# Mutational analysis of a minibinder against an Acidimicrobiia anti-sigma factor

Target, an anti-sigma factor from Acidimicrobiia (possibly a single domain): MSEHPTAESGPPQRTVGLEIPAEFRFVSMARVAAASLAAELDPAIDDLEDLRVAVNELVGILVEAAEGGTILIRMWIEERTIHVSGRCLGEWAPTEPDQLARRILDATVDHHEIGDGAFRMLTHLSAE

Starting minibinder, 90 residues: DDDDDDDDEGEEKREFIVVIPFFFDVDNVDDFKEAGGAFIEVTIVVDDDDDTLWVRIVANDGDDDDDDDENFLKVLLDLFLAIFNFLFNR

In silico complex, binder last:
Amino acid sequence: MSEHPTAESGPPQRTVGLEIPAEFRFVSMARVAAASLAAELDPAIDDLEDLRVAVNELVGILVEAAEGGTILIRMWIEERTIHVSGRCLGEWAPTEPDQLARRILDATVDHHEIGDGAFRMLTHLSAE
Amino acid sequence: DDDDDDDDEGEEKREFIVVIPFFFDVDNVDDFKEAGGAFIEVTIVVDDDDDTLWVRIVANDGDDDDDDDENFLKVLLDLFLAIFNFLFNR
């Protein structure tokens, strides 16, 4: 997959960046941004809902790990795969996400990684 | 003739900054922010050349209680969607 977009001359890829306080009330911004970006591909409704759930879980994990401060999030699409990454910019406590969160992520995205005050995820968006 | 190395005369990116101050119970914003009062400030930066939209939210809320989250979130989300659609979807 994606690999290198030889397509530097291909269509531009849209990127959304968020810099939000590490507070649960701002997690909805990440959800809306991810959904808006994914919607450009007219994805299946279930894929869009799975994305919203996954982003909510992943950003929420960073909010719980942060000791205040700010979370930086980037989102972009490569072909039909949306990528979301996030990290704490300030201090954070090393914590393991609980098993329910990991099961939710396994059910909603194709790949996720969490650790060191950061996460990455990616998932394919089926056309409908 | 090598003068293409600096071109920040406003041709750089179309940076479009929208700041929404949401300040609670204040007449003087600068004094309020300096005293650590509750506020939320949203900066939206658009980079037309890279198809990039950045949103930065700065809040000083500590544990202040009086957040009208539903009104603020609705305004923030509506603004994000309007700007996103203007830039990317028309």
């Amino acid at each position: 997959m994606s690999e290198h977009p030889t397509a530097e001359s291909g269509p531009p890829q849209r990127t959304v960046g968020l810099e939000i306080p590490a507070e649960f009330r701002f997690v909805s911004m990440a959800r809306v941004a991810a959904a808006s970006l994914a919607a450009e591909l007219d994805p299946a409704i279930d894929d869009l809902e799975d994305l919203r759930v996954a982003v909510n879980e992943l950003v929420g994990i960073l909010v719980e790990a942060a000791e205040g401060g700010t979370i930086l999030i980037r989102m972009w699409i490569e072909e039909r795969t949306i990528h979301v990454s996030g990290r704490c910019l300030g201090e954070w406590a090393p914590t393991e996400p609980d098993q329910l969160a990991r099961r939710i992520l396994d059910a909603t995205v194709d790949h996720h990684e969490i650790g060191d005050g950061a996460f990455r995820m990616l998932t394919h968006l089926s056309a409908e | 003739d090598d003068d293409d190395d600096d071109d920040d005369e406003g041709e750089e990116k179309r940076e479009f900054i929208v700041v929404i101050p949401f300040f609670f119970d204040v007449d003087n914003v600068d004094d309020f922010k300096e005293a650590g009062g509750a506020f939320i400030e949203v900066t939206i930066v658009v980079d037309d050349d890279d198809d990039t939209l950045w949103v930065r939210i700065v809040a000083n809320d500590g544990d202040d209680d009086d957040d009208d989250d539903e009104n603020f979130l609705k305004v923030l989300l509506d603004l994000f969607l309007a700007i996103f659609n203007f830039l990317f979807n028309r």

The modelled site had two parts. The binder's third strand paired, backbone to backbone, with Thr15, Gly17 and Glu19 of a target strand. Alongside it, the binder's helix lay against a largely hydrophobic target surface that included Phe26, Met29, Val32, Ala33 and Leu37, with the target's Arg25 offering a positive charge at one end.

All structures and effects on binding described here came from computation rather than experiment. Each candidate was made by mutating the incumbent, the best binder so far, and was compared with it.

## D51S+W54R

Binder Asp51 touched target Pro12 and Arg14 and paired with Thr15, while Trp54 rested on target Gly17, Leu72 and Arg74. With both replaced, the binder was predicted to bind more loosely, and the incumbent stood. No reliable pose emerged, so the contacts could not explain the loss.

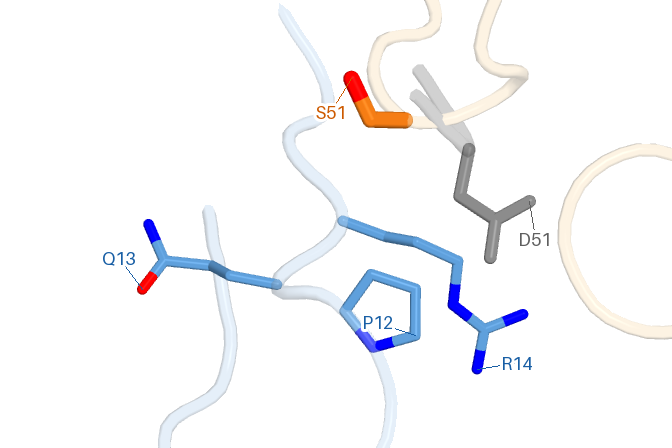
D51S beside target Pro12, Gln13 and Arg14, with the old side chain gray, the new one orange and target residues blue. These views use one predicted model apiece and draw its polar contacts as dashes; the text goes by what most predictions agree on, which may be fewer bonds.

## F16Y+V55I

Binder Phe16 had no consistent target contact, whereas Val55 paired with target Gly17 and Glu19 and touched Leu18 and Met29. The mutations left the predicted stability of the complex about unchanged and were not kept. Tyr16 stayed off the interface, and Ile55 lost the packing but retained the backbone hydrogen bonds, suggesting that another branched hydrophobic residue could support the pairing.

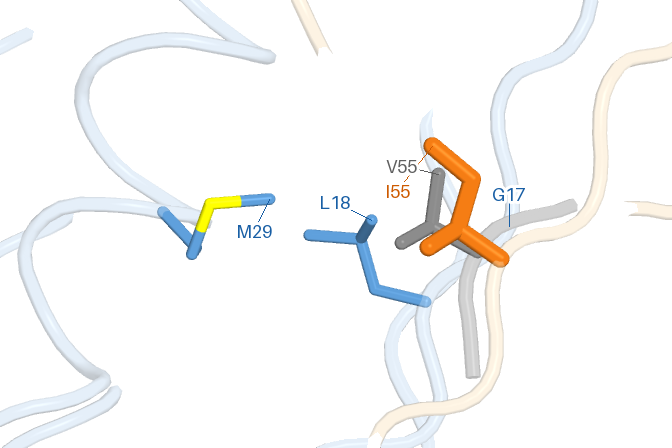
V55I with target Gly17, Leu18 and Met29.

## V55R+F80K

This candidate placed positive charges at the binder's strand-pairing Val55 and at Phe80, which contacted target Val16, Met29, Val32 and Ala33. The computed verdict was strongly unfavorable, and the candidate was discarded. It could not be placed with confidence. Burying charge near target Met29 was a plausible cause, although neither mutation was tested alone.

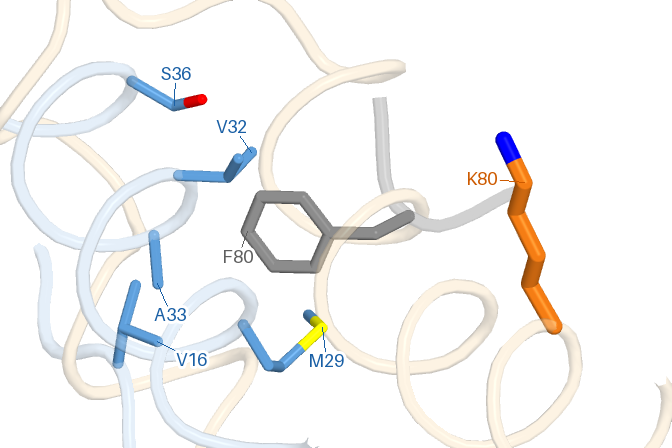
F80K, overlaid on the incumbent's pose, with target Val16, Met29, Val32 and Ala33.

## L53F+L76V

Binder Leu53 paired with target Thr15 and Gly17, and Leu76 lay against target Met29. Once mutated, the binder was expected to hold the target more loosely, so the incumbent remained. The pose was uncertain; changing side-chain size may have disturbed packing even though both positions stayed hydrophobic.

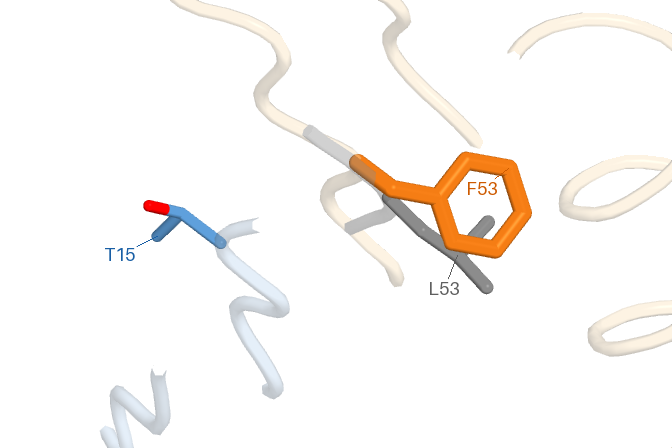
L53F near target Thr15.

## I57K+F84L

Binder Ile57 paired with target Glu19 and touched Ile20, Pro21 and Phe26, while Phe84 covered target Val16, Ser36, Leu37 and Glu40. The mutations greatly destabilized the modelled complex and were dropped. No dependable pose remained. A charge in hydrophobic surroundings, the loss of a broad ring, or both could have been responsible.

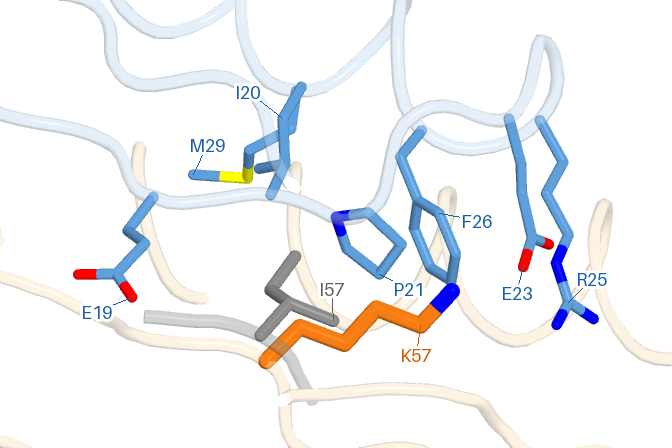
I57K, overlaid on the incumbent's pose, with target Glu19, Ile20, Pro21 and Phe26.

## W54D+A59D

Aspartate replaced binder Trp54, which lay over target Gly17, Leu72 and Arg74, and Ala59, which touched target Phe26. The predicted effect was unfavorable, and the incumbent stood. Asp54 only grazed target Gly17. Asp59 formed a salt bridge with target Arg25 but approached the like-charged Glu23, and binder Asp69 lost its own bridge. Lost aromatic packing and charge repulsion probably outweighed the gains.

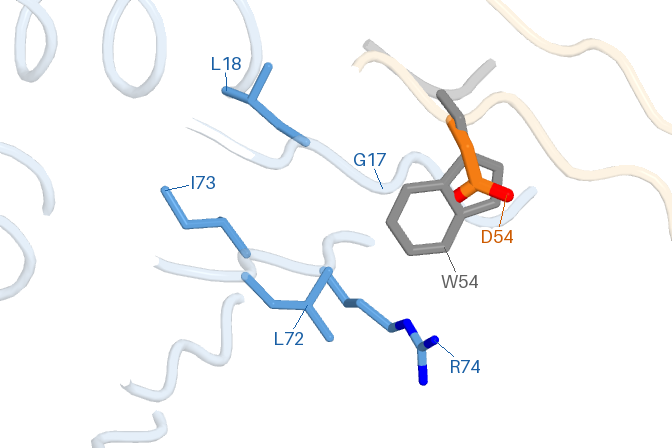
W54D with target Gly17, Leu72 and Arg74.

## F72Y+F80K

Binder Phe72 touched target Phe26, and Phe80 occupied the patch around target Met29 and Val32. The candidate was predicted to bind about as before and was not retained. In a shifted pose, Tyr72 hydrogen-bonded to the backbone of target Arg25 and contacted Phe26, Ser28 and Met29, while Lys80 touched only target Val32. The new contacts may have offset the loss of the Phe80 ring.

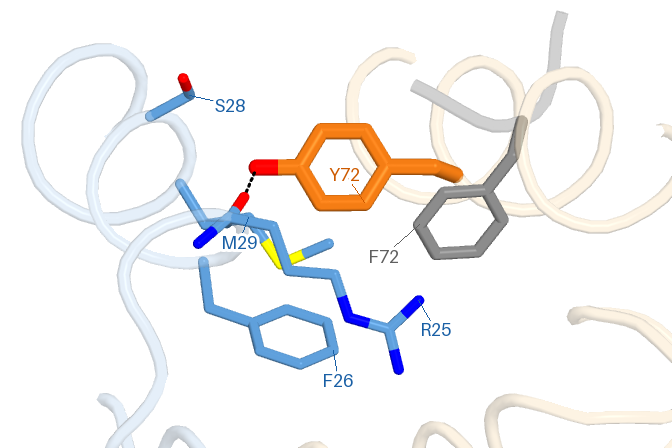
F72Y with target Arg25, Phe26, Ser28 and Met29.

## T52E+W54Y

Binder Thr52 lay against target Thr15, and Trp54 against target Gly17, Leu72 and Arg74. Computed stability was essentially unchanged, leaving the incumbent in place. Glu52 still touched target Thr15, and Tyr54 contacted target Gly17 and hydrogen-bonded to Glu19. A smaller aromatic ring thus appeared to be an adequate substitute.

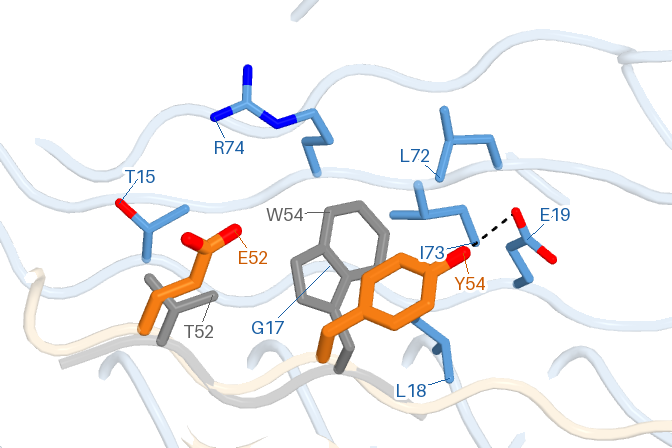
T52E+W54Y with target Thr15, Gly17, Glu19, Leu72 and Arg74.

## I57Q+L73N

Polar amides replaced binder Ile57, which sat among target Ile20, Pro21 and Phe26, and Leu73, which brushed target Arg25 and Ser28. The predicted verdict was strongly unfavorable, and neither was kept. The pose was unresolved, but as with lysine, a polar residue at position 57 may have suited its nonpolar neighbors poorly.

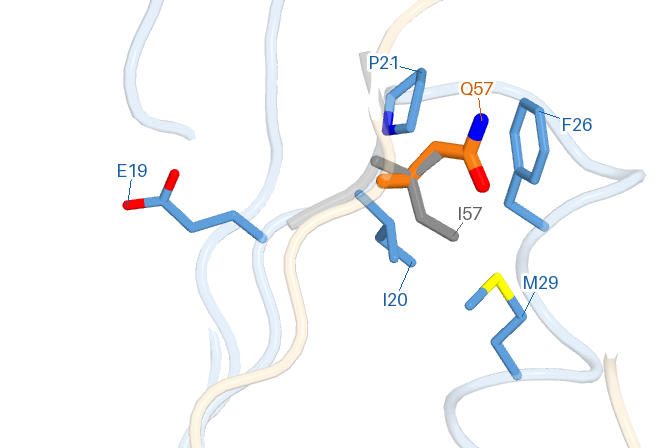
I57Q with target Glu19, Ile20, Pro21 and Phe26.

## D67Y+F72Q

Binder Asp67 made no lasting target contact, and Phe72 touched target Phe26. With both changed, the binder was expected to bind much as before, and the incumbent remained. Neither new residue engaged the target consistently, suggesting that the Phe72 contact was dispensable.

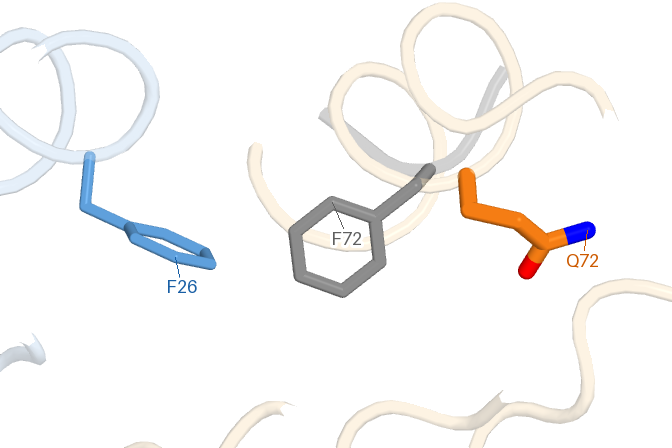
F72Q near target Phe26.

## I57M+D69E

Binder Ile57 contacted target Ile20, Pro21 and Phe26, and Asp69 formed a salt bridge with target Arg25. The mutations left the modelled complex about as stable and were not carried forward. The pose shifted, and Glu69 made no persistent contact. Met57 kept the backbone pairing and touched target Ile20, Phe26 and Met29, consistent with a preference for hydrophobic residues there.

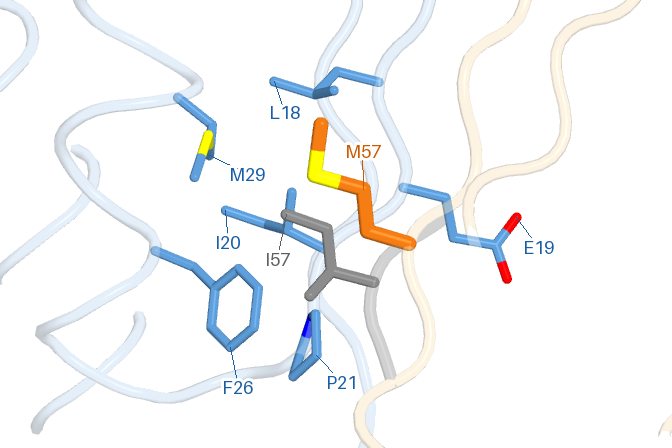
I57M with target Glu19, Ile20, Phe26 and Met29.

## I40T+L73F

Binder Ile40 lightly touched target Arg25 and Phe26, as Leu73 did target Arg25 and Ser28. The computed effect was unfavorable, so the incumbent stood. Neither new residue held a target contact, the pose moved, and binder Asp69 lost its salt bridge. These peripheral positions may have helped to seat the helix.

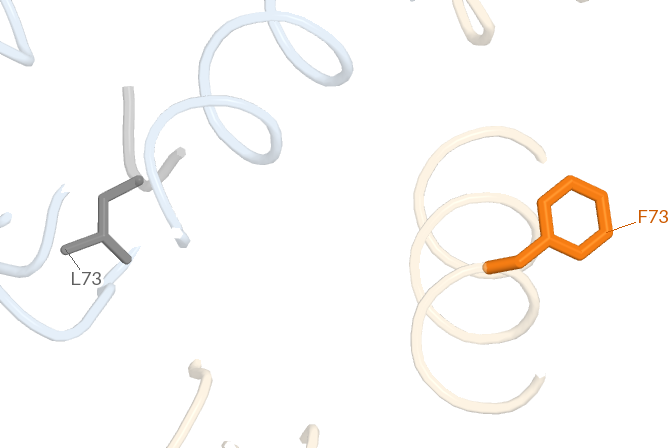
L73F, with the incumbent overlaid on the new pose and no target residue close enough to draw.

## D51P+L73A

Binder Asp51 paired with target Thr15 beside Pro12 and Arg14, and Leu73 skimmed target Arg25 and Ser28. The mutated binder was predicted to bind more loosely and was set aside. No trustworthy pose was found. Proline lacks a backbone amide hydrogen and may have disrupted strand pairing, though shortening Leu73 could also have contributed.

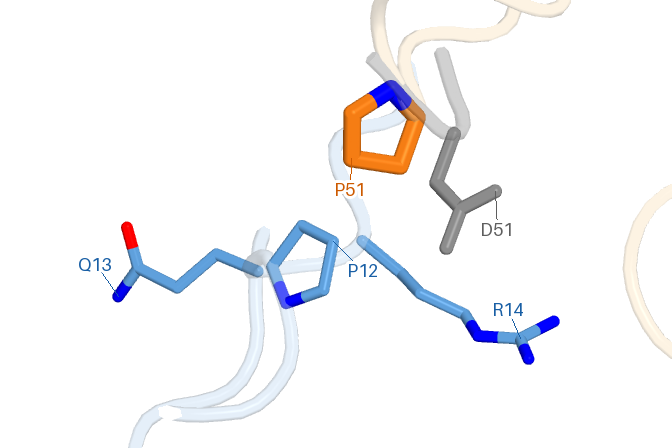
D51P with target Pro12, Gln13 and Arg14.

## D51V+R90N

Valine replaced binder Asp51, the neighbor of target Pro12, Arg14 and Thr15, and asparagine replaced the terminal Arg90, which had no regular target contact. The pair stabilized the predicted complex, and this candidate became the incumbent. Val51 made backbone hydrogen bonds with target Gln13 as well as Thr15. Binder Asp50 also bonded to target Gln13, and Asp49 reached target Pro12. Valine's preference for strands plausibly extended the pairing, although its effect was not separated from that of R90N.

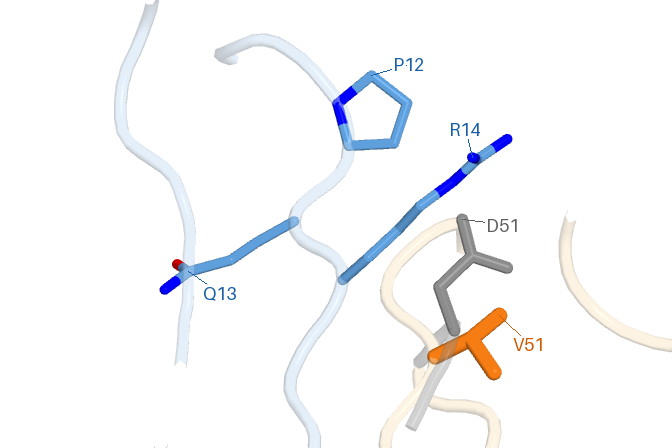
D51V with target Pro12, Gln13 and Arg14.

## W54F+A59Y

In the new incumbent, Trp54 contacted target Gly17, Leu18, Leu72 and Arg74, while Ala59 scarcely reached target Pro21, Arg25 and Phe26. The predicted verdict was favorable, and both mutations were carried forward. Phe54 lay across target Gly17, Leu18, Glu19 and Leu72, and Tyr59 settled against target Arg25 and Phe26. One ring probably preserved coverage of the strand while the other filled space that alanine had left open.

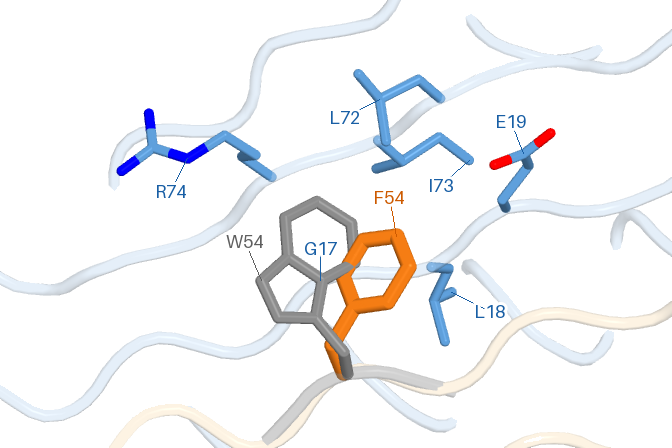
W54F with target Gly17, Leu18, Glu19 and Leu72.

## D50N+V55Q

Binder Asp50 hydrogen-bonded to the backbone of target Gln13, and Val55 paired with target Gly17 and Glu19. With these mutations, predicted binding was far looser, and the incumbent stayed. The binding geometry was uncertain. Like arginine, and unlike isoleucine, glutamine may have been too polar for position 55.

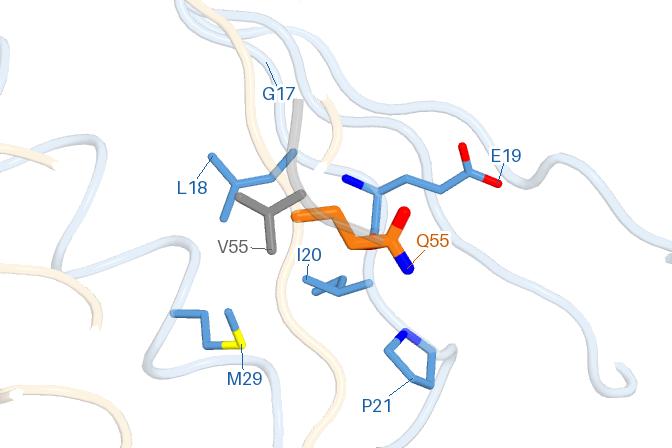
V55Q with target Gly17, Leu18, Glu19 and Met29.

## L53H+F72M

Binder Leu53 paired with target Thr15 and Gly17, and Phe72 touched target Phe26. The mutations severely destabilized the computed complex and were discarded. No reliable pose was obtained. Because position 72 had tolerated tyrosine and glutamine in earlier candidates, His53 was the likelier cause.

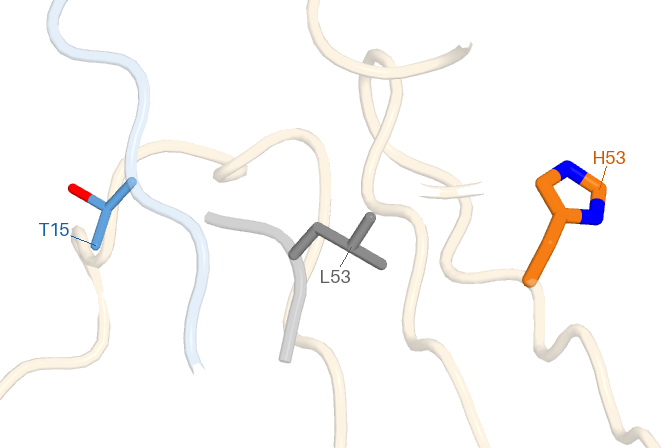
L53H, overlaid on the incumbent's pose, near target Thr15.

## D69E+L77E

Binder Asp69 formed a salt bridge with target Arg25, and Leu77 contacted target Met29 and Val32. The computed verdict was favorable, making this candidate the incumbent. Glu69 kept the bridge and also packed against target Arg25, while Glu77 hydrogen-bonded to target Ser28 and still touched Val32. Glutamate may have suited this edge of the hydrophobic patch by combining a nonpolar stem with a polar tip. D69E had earlier appeared in a neutral candidate, so its contribution remained unclear.

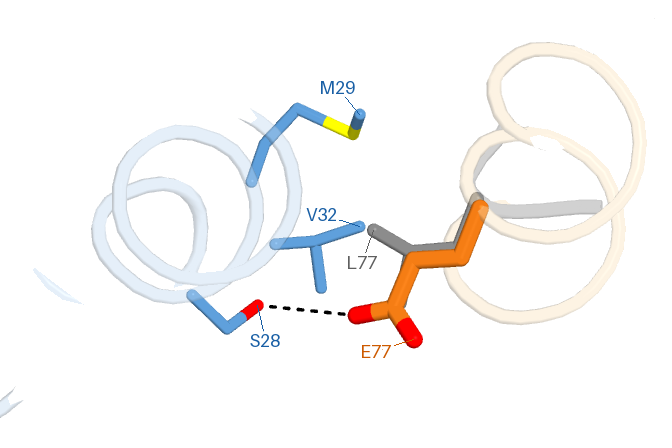
L77E with target Ser28, Met29 and Val32.

## E15R+L53V

Binder Glu15 had no stable target contact, and Leu53 paired with target Thr15 and Gly17. Once both were replaced, the binder was predicted to bind far more loosely, and the incumbent was retained. Arg15 stayed off the interface and Val53 kept the pairing, but binder Glu77, Phe80 and Phe84 lost contact with target Ser28, Val16 and Glu40, respectively. Other contacts were gained, so these changes did not readily explain so large a loss.

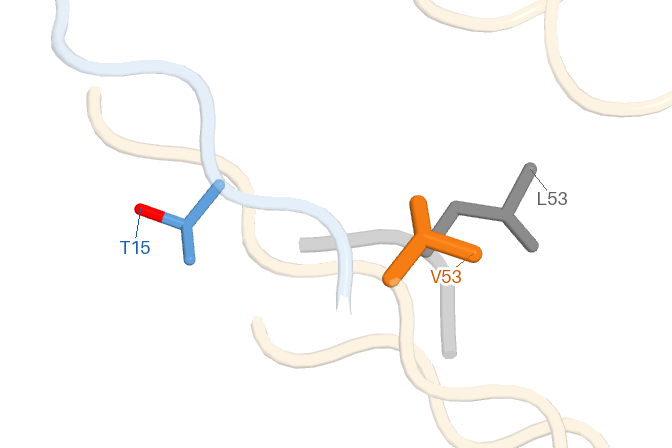
L53V near target Thr15.

## The final design and the target's preferences

The best design carried D51V+W54F+A59Y+D69E+L77E+R90N. Its interface was modelled with confidence, and its predicted binding was far better than that of the starting design.

Final sequence: DDDDDDDDEGEEKREFIVVIPFFFDVDNVDDFKEAGGAFIEVTIVVDDDDVTLFVRIVYNDGDDDDDDEENFLKVLEDLFLAIFNFLFNN

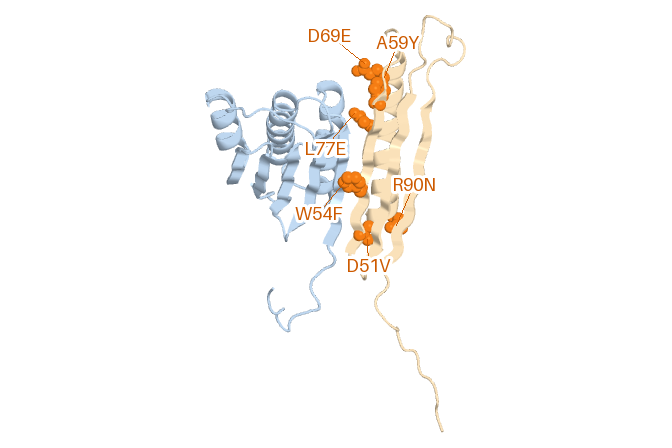
The final complex, with the target pale blue, the binder pale orange and side chains that differ from the start as orange spheres.

Because mutations came in pairs, preferences at single positions remained inferences. The predictions favored a binder strand paired with the target from Gln13 to Glu19, carrying valine at position 51, leucine at 53 and hydrophobic side chains at 55 and 57. They also favored aromatic rings at binder position 54, over target Gly17 and Leu72, and at 59, against target Arg25 and Phe26.

On the binder helix, the favored design covered the target's hydrophobic face with Leu76, Phe80, Leu81 and Phe84. Acidic residues lined the rim, with binder Asp61 and Glu69 meeting target Arg25, and Glu77 meeting target Ser28. Binder position 72 appeared comparatively permissive.

The predictions argued against polar or charged residues at binder positions 55 and 57, a charge at 54, and serine or proline at 51. Every candidate that replaced binder Leu53 or Leu73 also fared worse, so both appeared best preserved, even though their side chains had little contact with the target at the outset.